A nanobody against the heme-binding protein from Triparma

Target sequence: MPKSIKTLTLAEAEQISAKIEDEASSRSLLMCFTIVDCGGREVLSKRMDGAKFTSVSIARNKALTSSGHMKPTSVLGTAGNRSIELSNNQMFSVVGGGRPICFEGEVVGAVGISGGTPAEDDEIARNAIGSVFPQSKL

Starting nanobody, numbered sequentially along the chain like the target: QVQLQESGGGLVQAGGSLRLSCAASGSIFSDYEMGWYRQAPGKQRELVAVIYNKRRYYADSVKGRFTISRDNAKNTVYLQMDSLRPEDTAVYYCNAALAGGDYENYWGQGTQVTVSS

This is the structural model for those sequences.
Amino acid sequence: MPKSIKTLTLAEAEQISAKIEDEASSRSLLMCFTIVDCGGREVLSKRMDGAKFTSVSIARNKALTSSGHMKPTSVLGTAGNRSIELSNNQMFSVVGGGRPICFEGEVVGAVGISGGTPAEDDEIARNAIGSVFPQSKL
Amino acid sequence: QVQLQESGGGLVQAGGSLRLSCAASGSIFSDYEMGWYRQAPGKQRELVAVIYNKRRYYADSVKGRFTISRDNAKNTVYLQMDSLRPEDTAVYYCNAALAGGDYENYWGQGTQVTVSS
């Protein structure tokens, strides 16, 4: 029997997206962000007007990395080891701003944000996820 | 290439102080967010403090006790840790990450801080 898995819906991604925009605006930040499902497939991607276009792929890489490794991107880097950064055709990032979305002990998707500092990107991702999935702790 | 070397860790009694230093061996520009993360046994690495330009950010658990500072002329960032508690026991890692960049991210090897009762 194939296994059933839970995955993020578009409606949930849109709610997370709205919170990211609110948080970014309240801090006068111009951001790009990508939200992916449990398989790392893009559900939505946005670039706020004036955000740097290079942040589009950075945000996508953070979302993909976090969905695949099931961890915040800020905890994946190590001294002297760049294997994650150089893997997967260099589509992964270990810079803060990517976070998994957890529901009932499973990763159902991930958020990737770029445009602030890594700490700002991570905090906004955490807050936005928590506004829709308050039990998400990763 | 940027390499980060932490120093100043050790064993200290609760209520004591330590100052951590992190020296960078490459070009670090003002565009880097620099800071300290820590990892206690069995726990996920967590942010402690970061500095970017003149902005400082502290985890709630260390506000008022820890102070981050940066000397750009020496390519060094410091963490002054006062009023230490046993729950501050962890390996402390220096981090330098380019703001808005996706691959300019460097970690030190870590320095152990142990706070005894």
């Amino acid at each position: 029997m194939p296994k059933s898995i839970k995955t993020l819906t578009l409606a949930e991604a849109e709610q997370i997206s709205a919170k990211i925009e609110d948080e970014a605006s309240s801090r006068s930040l111009l951001m790009c962000f990508t939200i992916v499902d449990c398989g790392g497939r893009e559900v939505l991607s946005k670039r706020m007007d004036g955000a740097k276009f290079t942040s589009v792929s950075i945000a996508r890489n953070k979302a993909l990395t976090s969905s695949g490794h099931m961890k915040p991107t800020s905890v994946l880097g190590t001294a002297g080891n760049r294997s994650i950064e150089l893997s997967n055709n260099q589509m992964f990032s270990v810079v803060g701003g990517g976070r998994p979305i957890c529901f009932e002990g499973e990763v159902v998707g991930a958020v990737g944000i770029s445009g602030g500092t890594p700490a700002e990107d991570d905090e906004i991702a955490r807050n936005a996820i928590g506004s829709v999935f308050p039990q998400s702790k990763l | 290439q940027v390499q980060l070397q932490e120093s100043g860790g050790g064993l200290v009694q609760a209520g004591g102080s330590l100052r951590l230093s992190c020296a960078a061996s490459g070009s670090i520009f003002s565009d880097y967010e620099m800071g300290w993360y820590r990892q206690a046994p069995g726990k996920q690495r967590e942010l402690v403090a970061v500095i970017y330009n003149k902005r400082r950010y502290y985890a709630d658990s260390v506000k008022g006790r820890f102070t981050i500072s940066r000397d750009n002329a020496k390519n060094t960032v410091y963490l002054q840790m006062d009023s230490l508690r046993p729950e501050d026991t962890a390996v402390y890692y220096c981090n330098a990450a380019l703001a808005g960049g996706d691959y300019e991210n460097y970690w030190g090897q870590g320095t152990q801080v142990t706070v005894s009762s």

Nothing here was measured; every structure and every effect on binding is a computed prediction.

In the first trial, against the starting design, E33D likely lost heavily on binding. The binder's Glu33, in CDR1, had hydrogen-bonded to the target's Thr117 and the backbone of Ala119, while resting against both and Pro118. The variant could not be placed reliably. Aspartate keeps the charge but is one methylene shorter, so it probably fell short of those partners.

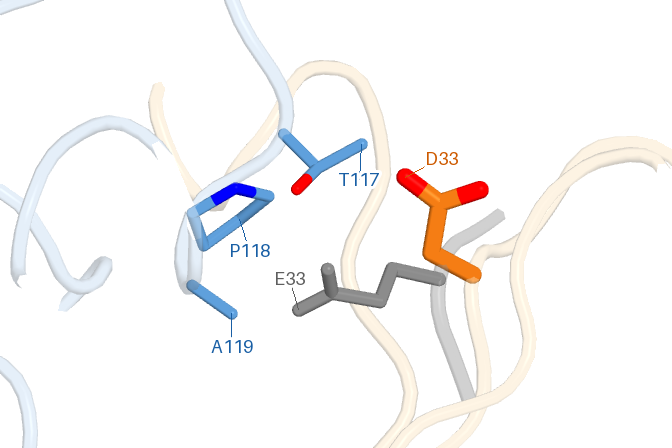
E33D laid onto the earlier pose near Thr117, Pro118 and Ala119, with the old side chain gray, the new one orange and target residues blue. Dashes in these pictures mark polar contacts in a single prediction; only those that persist from model to model count as bonds in the text.

The next replacement was E33M, and the predicted verdict was strongly destabilizing for binding. Again no dependable pose emerged. Methionine has glutamate's reach but no carboxylate, which suggested that the site needed polar chemistry as well as length.

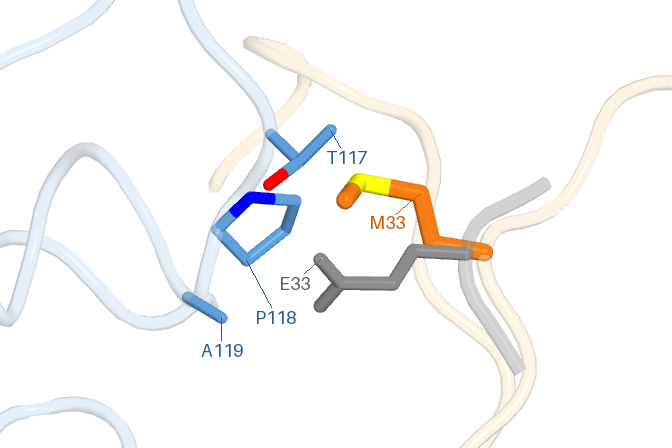
E33M laid onto the earlier pose beside the target's Thr117, Pro118 and Ala119.

With G100S, expected binding went down. The binder's Gly100, in CDR3, had only grazed the target's Ile58, Ser114 and Gly116, and the variant's position was uncertain. The loop may have had little room for a side chain, or needed a backbone shape that glycine adopts most easily.

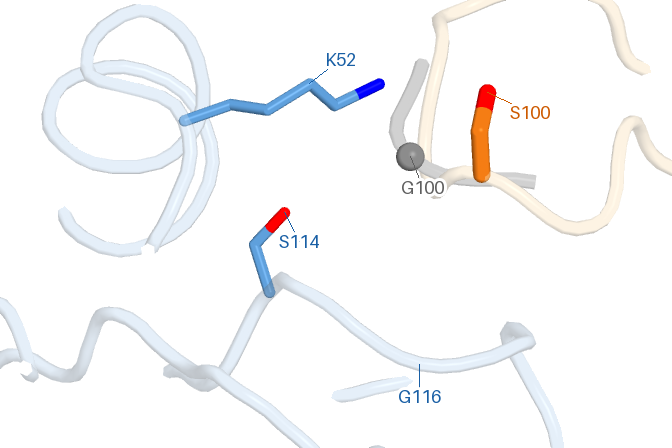
G100S with the target's Lys52, Ser114 and Gly116.

Relative to the running best, R55Y made the nanobody a far poorer predicted binder. Its Arg55, in CDR2, had formed a salt bridge with the target's Glu120. Tyrosine cannot supply that positive charge, a plausible reason why no convincing complex was found.

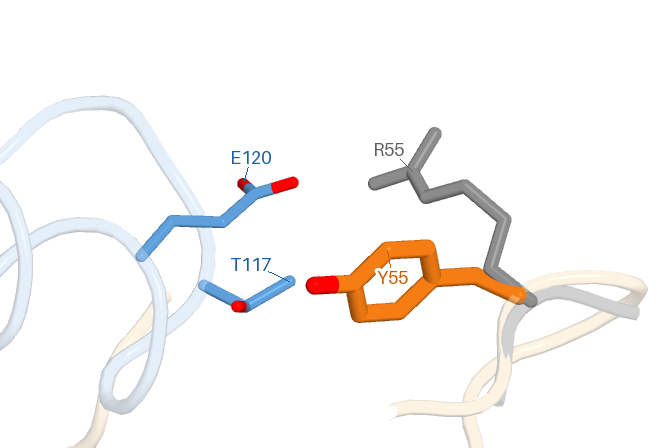
R55Y laid onto the earlier pose near the target's Thr117 and Glu120.

Y57L brought a gain in predicted affinity and became the running best. In CDR2, Tyr57 had leaned on the target's Glu123; leucine kept that contact and added Ala119. A compact, branched side chain seemed to fit this helical surface better than a ring. Elsewhere, the binder's Asp102 picked up a hydrogen bond to the target's Ser93.

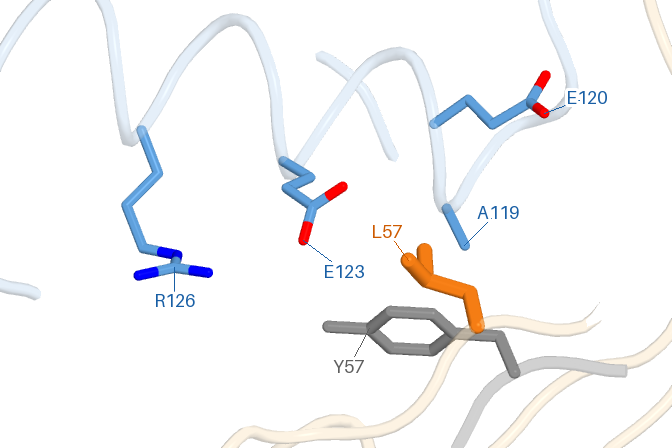
Y57L beside the target's Ala119, Glu120, Glu123 and Arg126.

Against the running best, Y103T+E104D likely won on binding, and both replacements were carried forward. In CDR3, Thr103 only brushed the target's Arg82 and Glu85, as tyrosine had, and neither acid at 104 held a lasting contact. The bond from the binder's Asp102 to the target's Ser93 disappeared. The contacts did not explain the gain, and neither replacement was tested alone.

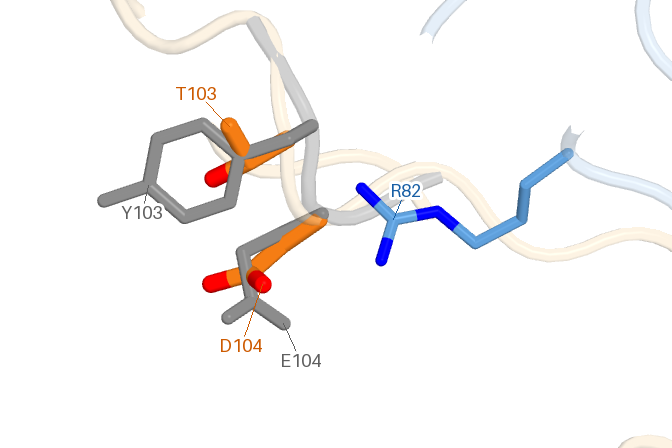
Y103T+E104D with the target's Arg82.

For E33Q+A99K, the computed verdict was strongly destabilizing, with no trustworthy pose. Glutamine removed the charge from the binder's Glu33, and lysine put a long, charged chain where CDR3's small Ala99 had sat against the target's Thr117. Either could have disrupted the fit around that threonine.

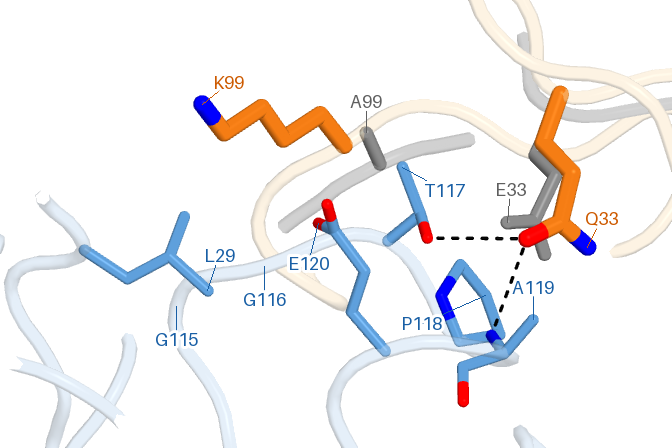
E33Q+A99K with the target's Leu29 and the stretch from Gly115 to Glu120.

With F29D, predicted binding stayed about where it was, and the replacement was set aside. Neither phenylalanine nor aspartate at this CDR1 position engaged the target steadily. The binder's Ala99 lost its contact with the target's Thr117, at no evident cost.

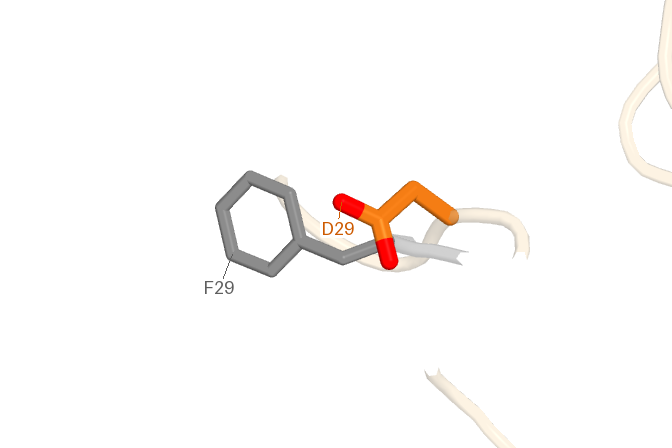
F29D, with no target residue close enough to be drawn.

Relative to the running best, Y52F left a roughly equivalent binder in the prediction and was not kept. Both rings at this CDR2 position lay against the target's Thr117, so the hydroxyl appeared dispensable.

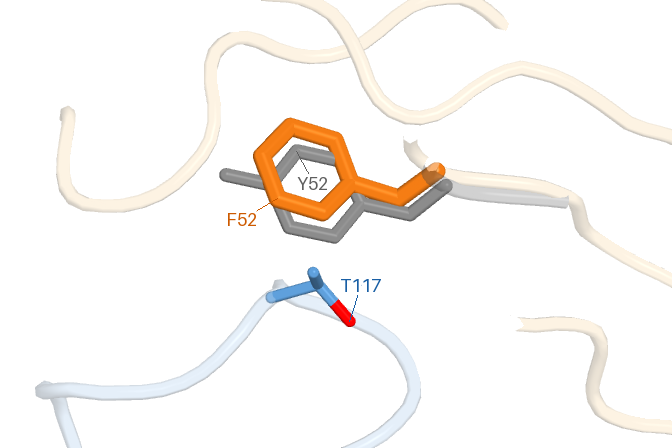
Y52F beside the target's Thr117.

L57F+G101R brought a large loss of predicted affinity. In this running best, the binder's Leu57 rested on the target's Ala119 and Glu120; phenylalanine exchanged them for Glu123, much as the original tyrosine had sat. In CDR3, Arg101 only skimmed the target's Ile58 and Val95, like glycine before it, while neighboring Asp102 gained contact with Val95. The ring may again have fitted poorly, but the arginine could have shared the blame.

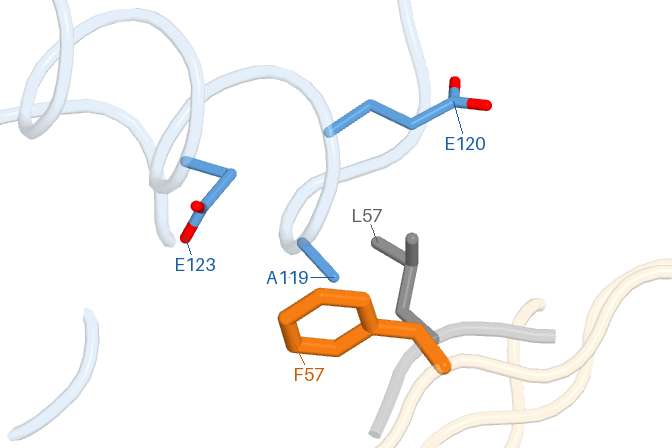
L57F with the target's Ala119, Glu120 and Glu123.

Against the running best, G101S+D102S likely lost on binding. The binder's Ser101 just grazed the target's Val95. Ser102 gave up aspartate's contact with the target's Ile58, settled against Ser93 and made backbone hydrogen bonds with Ser93 and Val94. The binder's Asn105 also gained a bond to the backbone of the target's Ser74. In the framework, however, Gln44 came away from the target's Pro72 and Val75, and Arg45 lost its bond to the Ser74 backbone. The new CDR3 bonds apparently did not repay those losses.

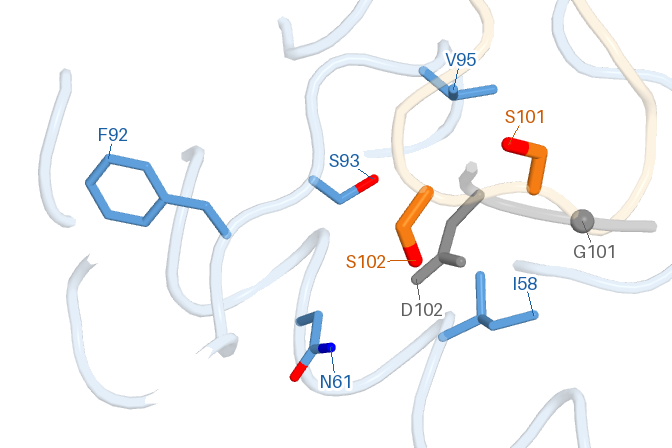
G101S+D102S among the target's Ile58, Asn61, Phe92, Ser93 and Val95.

V50W+G100M came next, and was computed to be strongly destabilizing, leaving no reliable pose. Val50, in CDR2, had touched the target's Ala119, and the binder's Gly100 by now shared a backbone hydrogen bond with the target's Gly116. Both replacements added considerable bulk close to the target, and either might have forced the surfaces apart.

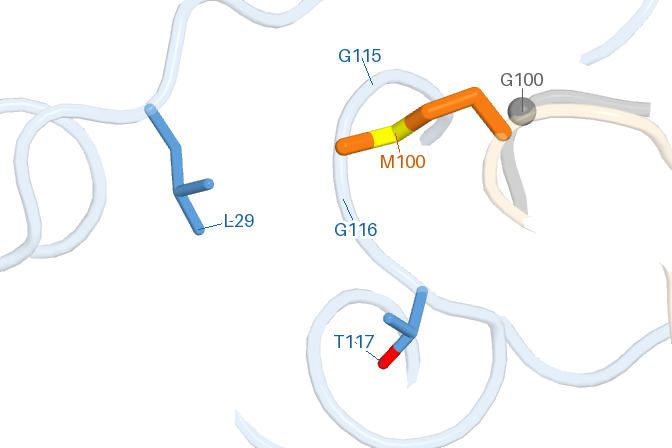
G100M laid onto the earlier pose near the target's Leu29, Gly115, Gly116 and Thr117.

With G101D, expected binding hardly moved, and glycine was retained. Aspartate made the same glancing approach to the target's Ile58 and Val95. Unlike its neighbor at 100, this binder position evidently had room for a side chain.

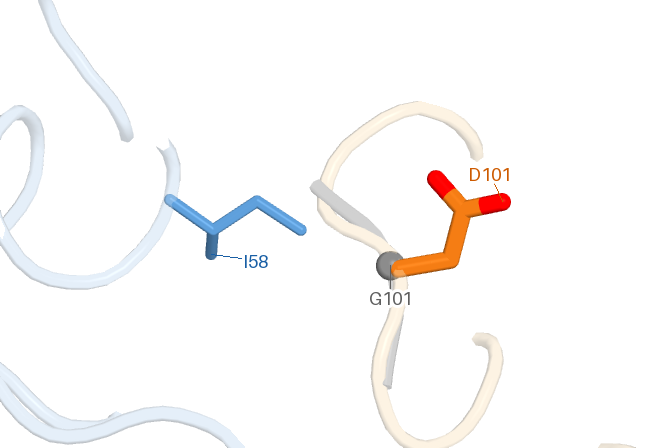
G101D near the target's Ile58.

Relative to the running best, Y52F+D102A made a poorer predicted binder. Phe52 still lay against the target's Thr117, but Ala102 only brushed Ile58 and Val95, where aspartate had pressed against Ile58. The binder's Glu33 also lost contact with the target's Pro118. Since Y52F alone had been about neutral, D102A was the likelier cause, perhaps because alanine was too short.

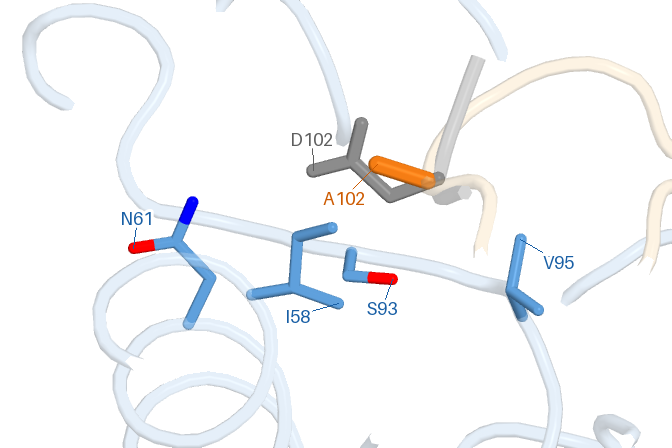
D102A with the target's Ile58, Asn61, Ser93 and Val95.

E33P+L57Y gave a large drop in predicted affinity, and the variant could not be positioned with confidence. Proline removed the side chain through which the binder's Glu33 bonded to the target's Thr117 and Ala119, and may have strained the backbone. Tyrosine at 57 undid an earlier gain, so both probably contributed.

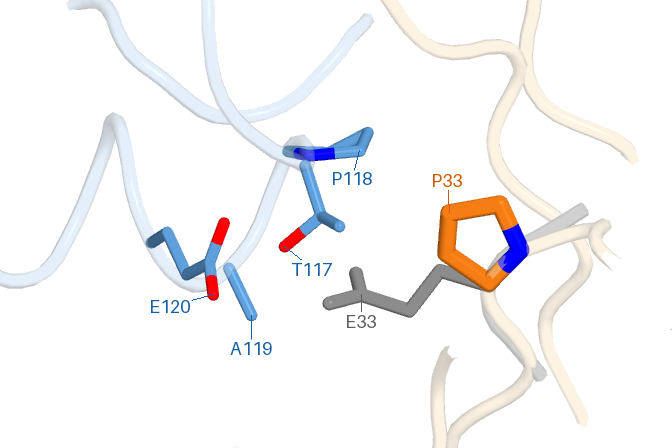
E33P laid onto the earlier pose beside the target's Thr117, Pro118, Ala119 and Glu120.

Against the running best, L57R+A99Y likely lost badly on binding, also without a settled pose. Arginine might have been expected to suit the target's nearby glutamates, but it replaced leucine's compact contact with Ala119 and Glu120. Tyrosine at 99 may have crowded the target's Thr117. Their effects could not be separated.

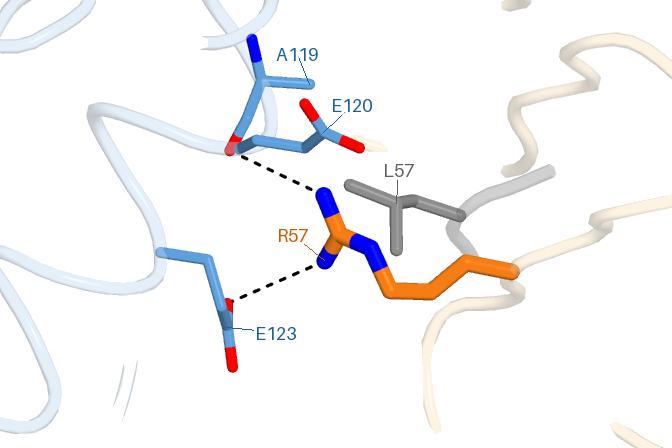
L57R near the target's Ala119, Glu120 and Glu123.

For F29D+N53K, the predicted verdict was stabilizing, and both replacements were kept. Neither position 29 in CDR1 nor 53 in CDR2 touched the target steadily, before or after. F29D alone had been about neutral, which pointed to Lys53 or to the combination. The contacts offered no explanation, though an effect on loop shape or overall electrostatics was possible.

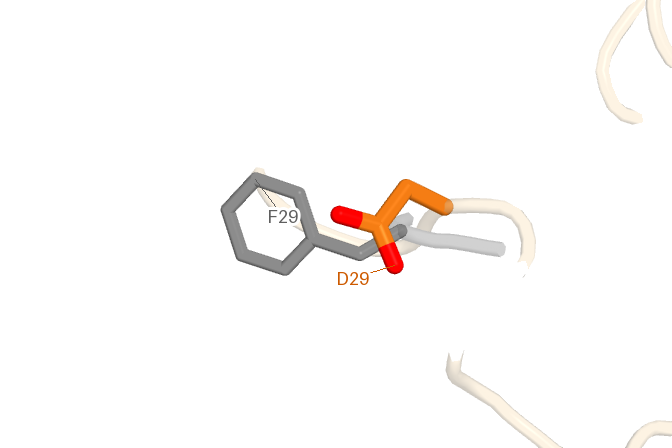
F29D, shown without target residues because none lies close enough.

That design was the overall best, carrying F29D+N53K+Y57L+Y103T+E104D. It was predicted to bind far better than the start, with a confidently modelled interface.

Final sequence: QVQLQESGGGLVQAGGSLRLSCAASGSIDSDYEMGWYRQAPGKQRELVAVIYKKRRLYADSVKGRFTISRDNAKNTVYLQMDSLRPEDTAVYYCNAALAGGDTDNYWGQGTQVTVSS

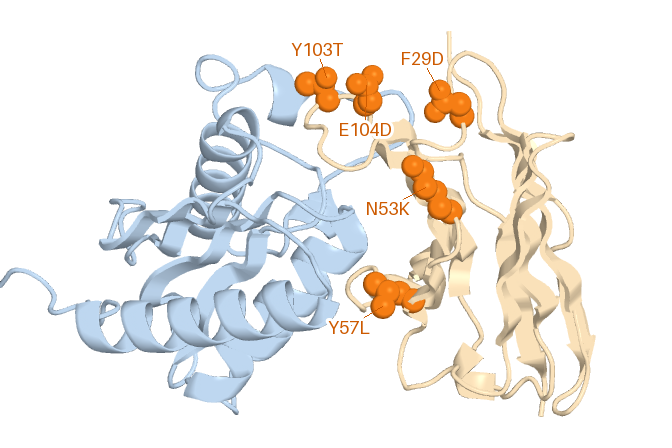
The final complex, with the target pale blue, the binder pale orange and the side chains that differ from the start as orange spheres.

The predictions favored, above all, a close fit to the target's stretch from Gly116 to Glu123. On the binder, that meant glutamate at 33 to hydrogen-bond with Thr117 and the Ala119 backbone, arginine at 55 to pair with Glu120, leucine at 57 against Ala119 and Glu123, and glycine at 100 against the Gly116 backbone. Either tyrosine or phenylalanine served at 52. Small side chains at 50, 97 and 99 completed this patch, although 97 was never varied and the other two were changed only in pairs.

Beyond it, the favored design kept Asp102 against the target's Ile58, and its Thr103 backbone bonded to the target's Arg82. The binder's Asn105 met Val94 and Val95, while framework residues Gln44, Arg45 and Trp107 covered the target between Pro72 and Ala79; these four went untested. The predictions argued against replacing the binder's Glu33, Arg55 or Gly100 and, less certainly, against shortening Asp102 or adding bulk at 50, 57 or 99. They left more freedom at peripheral positions such as 29, 53, 103 and 104, where paired replacements improved predicted binding for reasons the contacts did not reveal.